Nanobody variants against the Pseudomonas antitoxin ParD

Target, ParD: MVDRVSYDVDDMRQQLSERLDQAVQAVQSRQSSGQDIPEAMHERLIRIRSMQATLEQGLDISPEMESFLAWEKQHGLVE

Starting nanobody, numbered sequentially along the chain: DVQLVESGGGLVQPGGSLRLSCAASGFTSSIFYMGWFRQAPGKEREFIGSIEIENNLTFYAVSEKGRFTISRDNSKNTLYLQMNSLRPEDTAVYYCAAITNSNTYGTYDYWGQGTLVTVSS

Backbone model:
């Protein structure tokens, strides 16, 4: 029986926080320069927040993270 | 429990303006997003726009192109939708919705009852 997730919870919490900060800054930068905000950038913020909430409920975020990373790459949000 | 109550709907002539309100009660600091949706008869529910609460970031569906403005009164925990240059095609039930920290997978999990906006001469 496996009774732990595939990641250190404290490390994952930090990684999600950093990714959220970067995603927020990207949106703020576009807004301050008058650029349109692609809908994918909005959805990205929502999905990161959802994983944070799931993590804090003590639930495994691995399936959501895997789906998110694939989605993020598909939409060109990582380079 | 978060409760969302929309108000401000009604009958308005084409070209007119209307401001909708959404009051949140029973709230906690855990509301992440508040948004506006609408549903016209026989059509799927349509996203209008949202606000990310912590950083006050606003997002709009491309189709709304400057006619609608979302704002929030932080002191009253109230979300507004200012609608200008209204057209008959804007006739719909308008819904307020929220994403909270009890939500999994980033979906709007609290919804108001809706307020009817009718645009007709």
């Amino acid at each position: 029986m496996v009774d732990r997730v595939s990641y250190d919870v404290d490390d994952m919490r930090q990684q999600l926080s950093e990714r959220l900060d970067q995603a927020v800054q990207a949106v703020q930068s576009r807004q301050s320069s008058g650029q349109d905000i692609p809908e994918a950038m909005h959805e990205r913020l929502i999905r990161i927040r959802s994983m944070q909430a799931t993590l804090e409920q003590g639930l495994d975020i691995s399936p959501e993270m895997e789906s998110f990373l694939a989605w993020e790459k598909q939409h060109g949000l990582v380079e | 429990d978060v409760q969302l109550v929309e108000s401000g709907g009604g009958l308005v002539q084409p070209g007119g303006s209307l401001r909708l309100s959404c009051a949140a009660s029973g709230f906690t600091s855990s509301i992440f997003y508040m948004g506006w949706f609408r549903q016209a008869p026989g059509k799927e529910r349509e996203f209008i726009g949202s606000i990310e609460i912590e950083n006050n970031l606003t997002f709009y569906a491309v189709s709304e192109k400057g006619r609608f403005t979302i704002s929030r009164d932080n002191s009253k925990n109230t979300l507004y939708l200012q609608m200008n240059s209204l057209r008959p095609e804007d006739t719909a039930v308008y819904y307020c919705a929220a994403i909270t920290n009890s939500n999994t997978y980033g979906t709007y999990d609290y919804w108001g009852q809706g307020t009817l906006v009718t645009v007709s001469s």

All structures and changes in binding described here are computed predictions; none has been measured.

Round 1. The change F59Y, in CDR2 of the binder, is predicted to be tolerated, ranking about level with the starting design. The starting design cannot be placed reliably on ParD, so the contacts of F59 are unknown. In the variant, Y59 lies against target V27, H42 and L45, which suggests that the site takes an aromatic ring and gains little from an added hydroxyl. The starting design remains the template, the best design so far, on which each round builds.

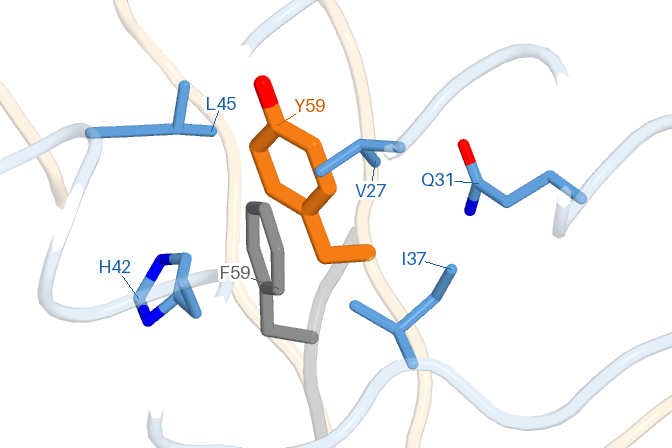
F59Y beside target V27, Q31, I37, H42 and L45, with the old side chain in gray, the new one in orange and target residues in blue. Here and below, any dashes link polar atoms that lie close in one sampled model; only those that persist from model to model count as bonds in the text.

Round 2. F32L/F59H, spanning CDR1 and CDR2, is predicted to be damaging. Neither template nor variant has a dependable pose, so no contact explains the result. Leucine removes an aromatic ring and histidine substitutes a smaller, more polar one, and either could be responsible. Both changes are dropped.

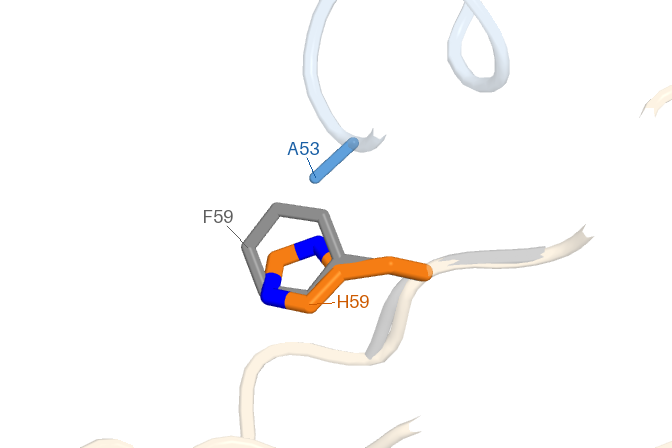
F59H near target A53, with the old binder laid onto the new pose.

Round 3. Y33W, in CDR1, is predicted to be neutral. The binding mode stays uncertain, leaving no way to tell whether the larger ring reaches ParD. The template keeps Y33.

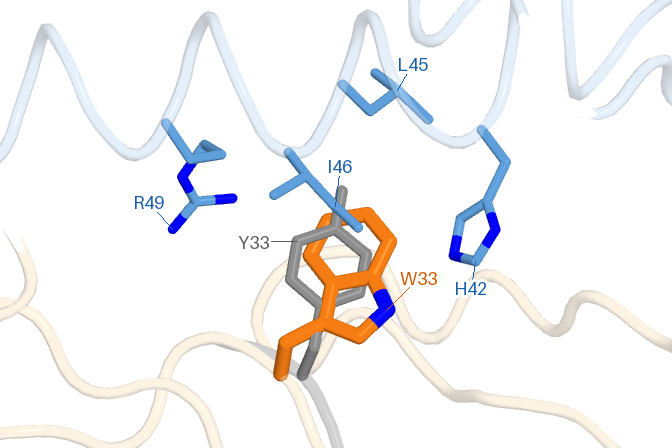
Y33W with target H42, L45, I46 and R49.

Round 4. In CDR3, N101F is predicted to be tolerated, with no gain over the template. Exchanging a small polar amide for a hydrophobic ring is a large chemical step, but neither complex is defined well enough to show why it matters so little. The change is not kept.

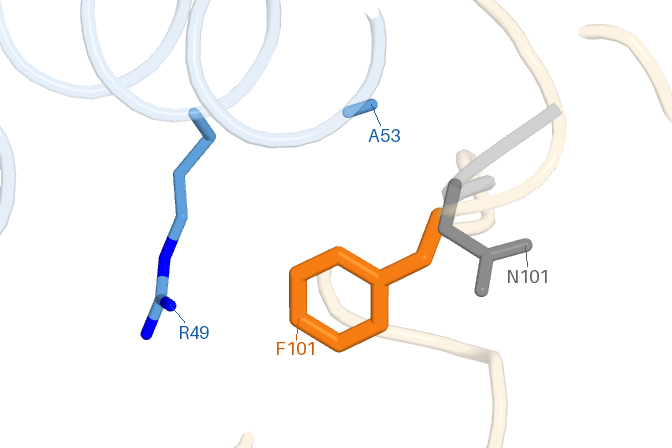
N101F with target R49 and A53.

Round 5. For F59R/G106S, the prediction is a damaging effect. The pair puts a positive charge in place of a CDR2 ring and adds a side chain to a flexible CDR3 glycine. Without a trustworthy pose, the loss cannot be traced to a contact, nor can it be divided between the changes. The template stands.

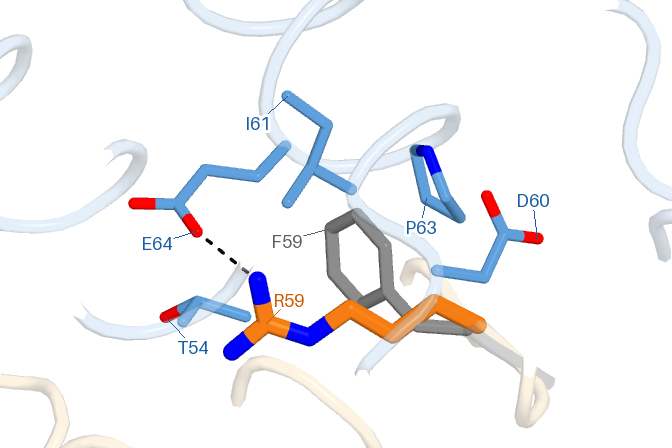
F59R near target T54, D60, I61, P63 and E64, with the old binder superimposed on the new pose.

Round 6. S102T, in CDR3, is predicted to be neutral. Threonine keeps the hydroxyl and adds a methyl group, so a small effect is chemically plausible, although the contacts of both residues are unresolved. The template retains S102.

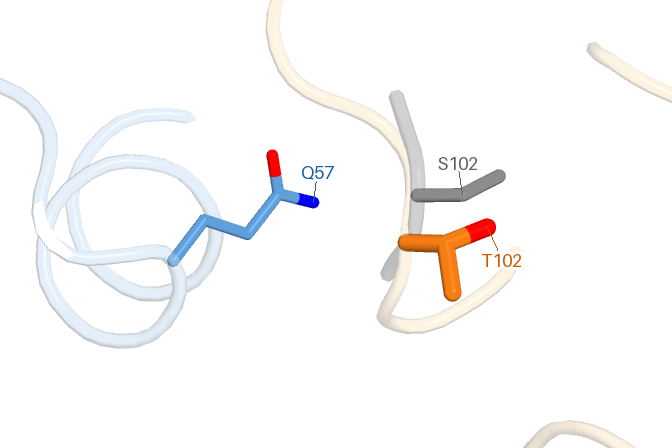
S102T with target Q57.

Round 7. F59M is predicted to be damaging and is discarded. No reliable contacts are available for either side chain. Since methionine is also hydrophobic, while tyrosine is tolerated here, the inference is that binder position 59 benefits from a broad, flat ring beyond nonpolar character alone.

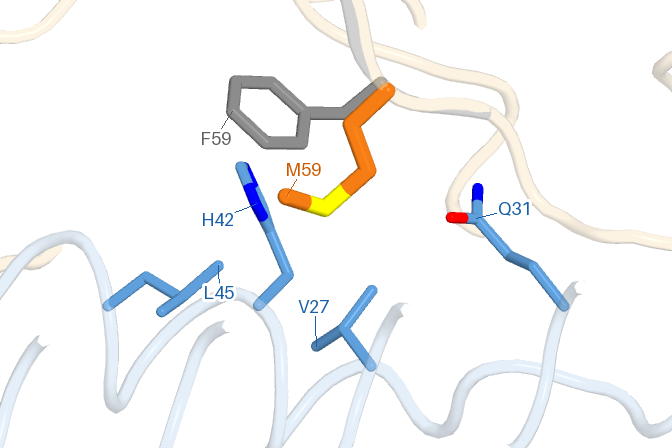
F59M with target V27, Q31, H42 and L45, the old binder being laid onto the new pose.

Round 8. A damaging effect is predicted for L57N, in CDR2. Asparagine is close to leucine in size but polar, so the loss of hydrophobic surface is a possible cause. The placement on ParD is too uncertain to confirm this, and the template is unchanged.

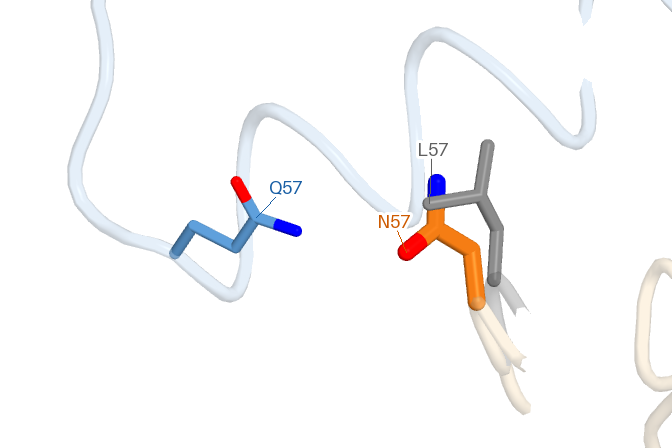
Binder L57N near target Q57, with the old binder overlaid on the new pose.

Round 9. L57V is predicted to be damaging as well, again without an interpretable pose. Valine is nonpolar, but shorter than leucine and branched closer to the backbone. Read alongside round 8, this suggests that reach or shape matters at binder position 57 in addition to hydrophobicity. L57 stays.

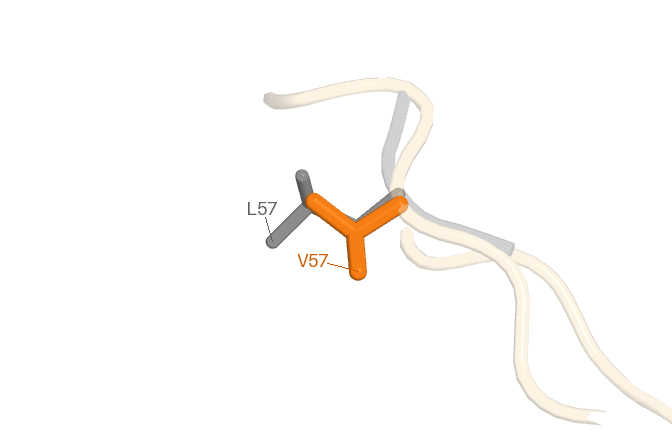
L57V with the old binder laid onto the new pose and no target residue close enough to be drawn.

Round 10. With L57S, the predicted effect is damaging, and the change is not adopted. The models offer no dependable contacts to explain it. Serine is both small and polar, so the result fits a preference for the longer aliphatic side chain of leucine.

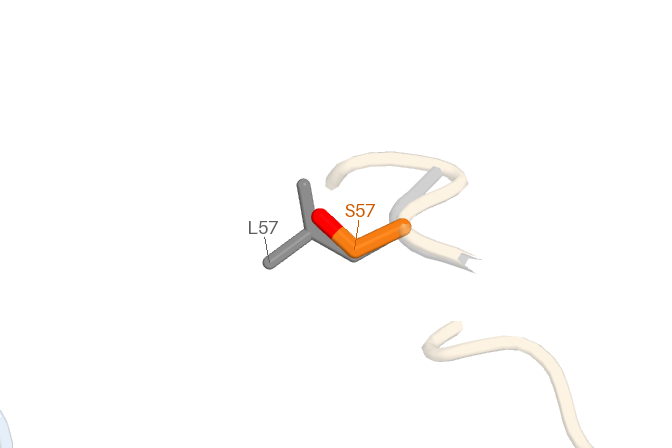
L57S with the old binder superimposed on the new pose and no target residue within drawing range.

Round 11. T58L, in CDR2, is predicted to be strongly advantageous. Where the template has no settled position on ParD, the variant adopts a defined pose in which L58 makes a backbone hydrogen bond to target Q31. That bond does not require a leucine side chain, so it does not by itself explain the size of the gain. Replacing the β-branched threonine may favor a local conformation that presents the neighboring L57 and F59 to the target. This variant becomes the template.

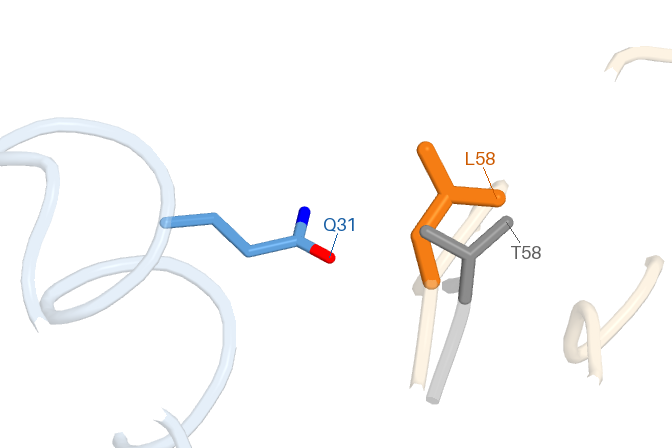
T58L with target Q31.

Round 12. Y33L/N55F is predicted to be highly advantageous over the new template. Binder Y33 rests against target H42 and I46, whereas the smaller L33 touches only I46, and the adjacent binder F32 now reaches I46 too. In CDR2, F55 meets target V24 as N55 does, but offers this nonpolar side chain a hydrophobic ring in place of an amide. A better match at V24 and repacking around I46 are both plausible contributors, and the round does not separate them. Both changes enter the template.

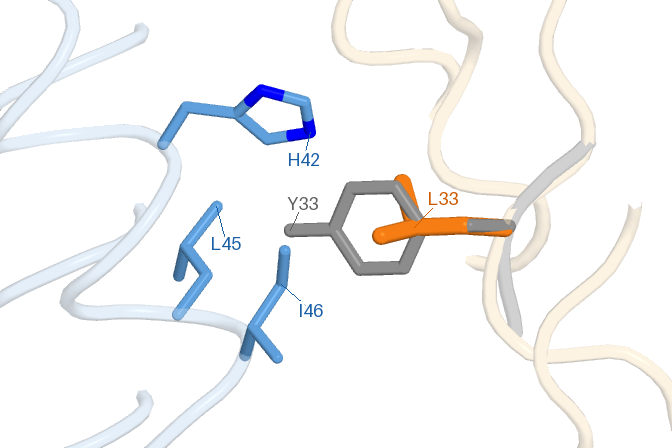
Y33L with target H42, L45 and I46.

Round 13. The pair L33F/L57I is predicted to be severely damaging. Binder F33 spreads across target L45, I46 and R49, where L33 meets only I46, while I57 keeps the contact of L57 with target V24 but loses V27. Elsewhere, binder E52 and E54 gain salt bridges to target R49, and binder F55 reaches target L20. Against this, binder F32 leaves target L45 and I46, and binder N101 loses its hydrogen bond to R49. The new ring may displace F32, or isoleucine may fit poorly, in keeping with the result for the similarly branched valine. Neither change is isolated, but the added salt bridges evidently do not compensate. The template is retained.

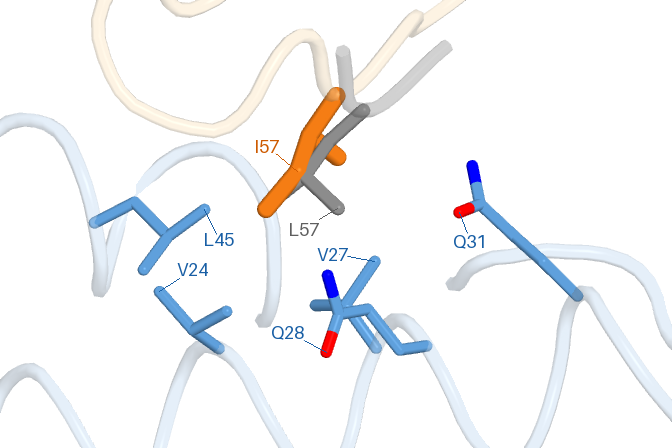
L57I with target V24, V27, Q28, Q31 and L45.

Round 14. F59G is predicted to be very damaging. In the template, F59 sits among target V27, I37, H42 and L45, a largely hydrophobic patch. Glycine gives up this packing and makes only a backbone hydrogen bond to H42. Nearby, binder F47 shifts from target H42 to E39, binder L33 and E52 pick up target H42 and L45 respectively, and binder S102 loses its backbone hydrogen bond to target Q57. The likeliest reading is that these adjustments cannot replace the nonpolar surface buried by the ring. The template keeps F59.

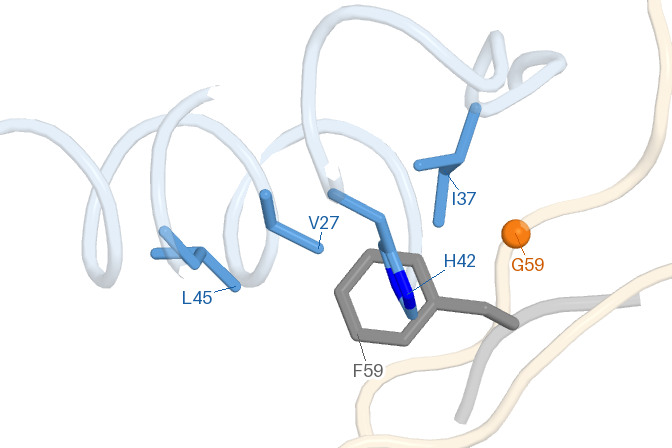
F59G with target V27, I37, H42 and L45.

Round 15. Together, the CDR2 changes S50A/F55W are predicted to be advantageous. Binder S50 forms a hydrogen bond to target H42, which A50 only grazes, while W55 takes over the contact of F55 with target V24. Binder Y108 now hydrogen-bonds to H42, binder L33 packs against the same histidine, and binder F59 extends to target M41. Binder F32 loses its contact with target I46, and binder S102 its backbone bond to target Q57. Alanine may let H42 settle against other partners, and the larger indole may cover V24 better, but the gain can be credited only to the pair. Both are carried into the template.

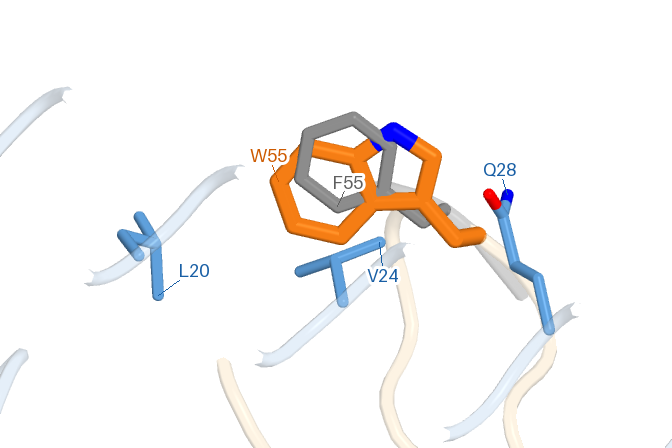
F55W with target L20, V24 and Q28.

Round 16. A strongly damaging effect is predicted for F59S/G106I. In the template, F59 contacts target V27, I37, M41, H42 and L45, and binder G106 makes a backbone hydrogen bond to target S50. The variant can no longer be placed with confidence. Serine probably leaves the hydrophobic patch uncovered, as glycine does, and a bulky isoleucine may hinder the close approach of CDR3, though their shares of the loss are unknown. Neither change is kept.

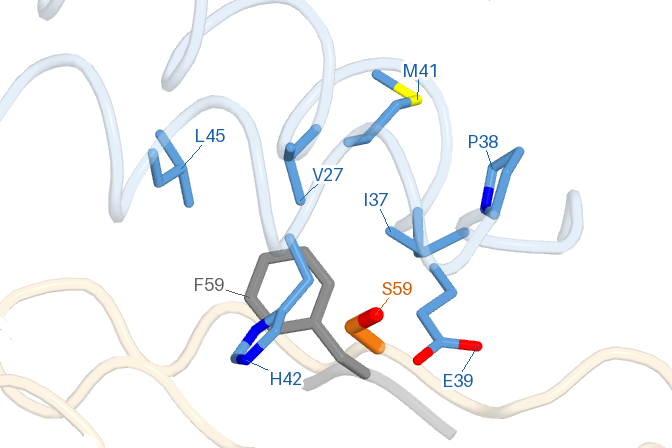
F59S with target V27, I37, P38, E39, M41, H42 and L45.

The best design overall is the template from round 15. It differs from the starting nanobody by Y33L/S50A/N55W/T58L, a combination predicted to be strongly advantageous, and its interface is modelled with confidence.

Final design: DVQLVESGGGLVQPGGSLRLSCAASGFTSSIFLMGWFRQAPGKEREFIGAIEIEWNLLFYAVSEKGRFTISRDNSKNTLYLQMNSLRPEDTAVYYCAAITNSNTYGTYDYWGQGTLVTVSS

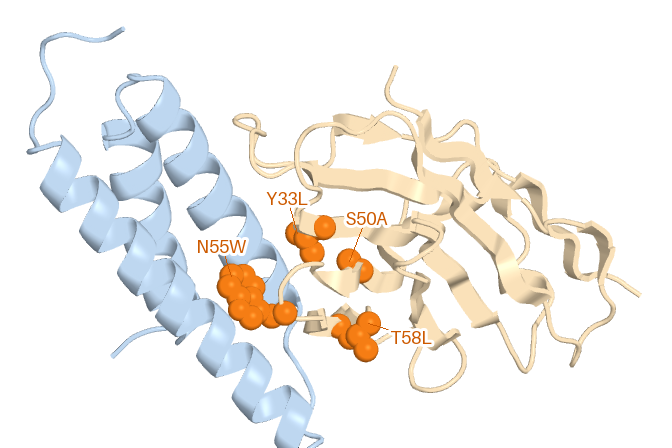
The final complex, with ParD in pale blue, the binder in pale orange and the side chains that differ from the start as orange spheres.

The predictions favor a binder that covers the nonpolar surface of the ParD helices with hydrophobic side chains of the right shape. In CDR2, position 59 calls for an aromatic ring against target V27, I37, M41, H42 and L45; phenylalanine serves, and tyrosine is tolerated in the starting design. Leucine is preferred at binder position 57, over target V24 and V27, and at position 58, whose backbone bonds to target Q31. An aromatic residue at binder position 55 facing target V24, leucine at 33 against target H42 and I46, and alanine at 50 are also favored, though each is supported only as part of a pair.

Around this core in the final model, binder F32 lies against target L45 and R49, framework F47 against target E39 and H42, and binder I99 against target I46. CDR3 supplies hydrogen bonds from N101 to target R49, from Y108 to target H42, and through backbone contacts of T104 and G106 to target S50, with T104 also resting on target A53 and T54. The individual value of these contacts is not established.

The predictions argue against removing the ring at binder position 59 and against shortening L57 or making it polar. They also disfavor the combinations containing F32L, L33F, L57I or a replacement of G106, although none of these changes is tested alone. Preserving the hydrophobic fit appears to matter more to predicted binding than adding salt bridges to target R49.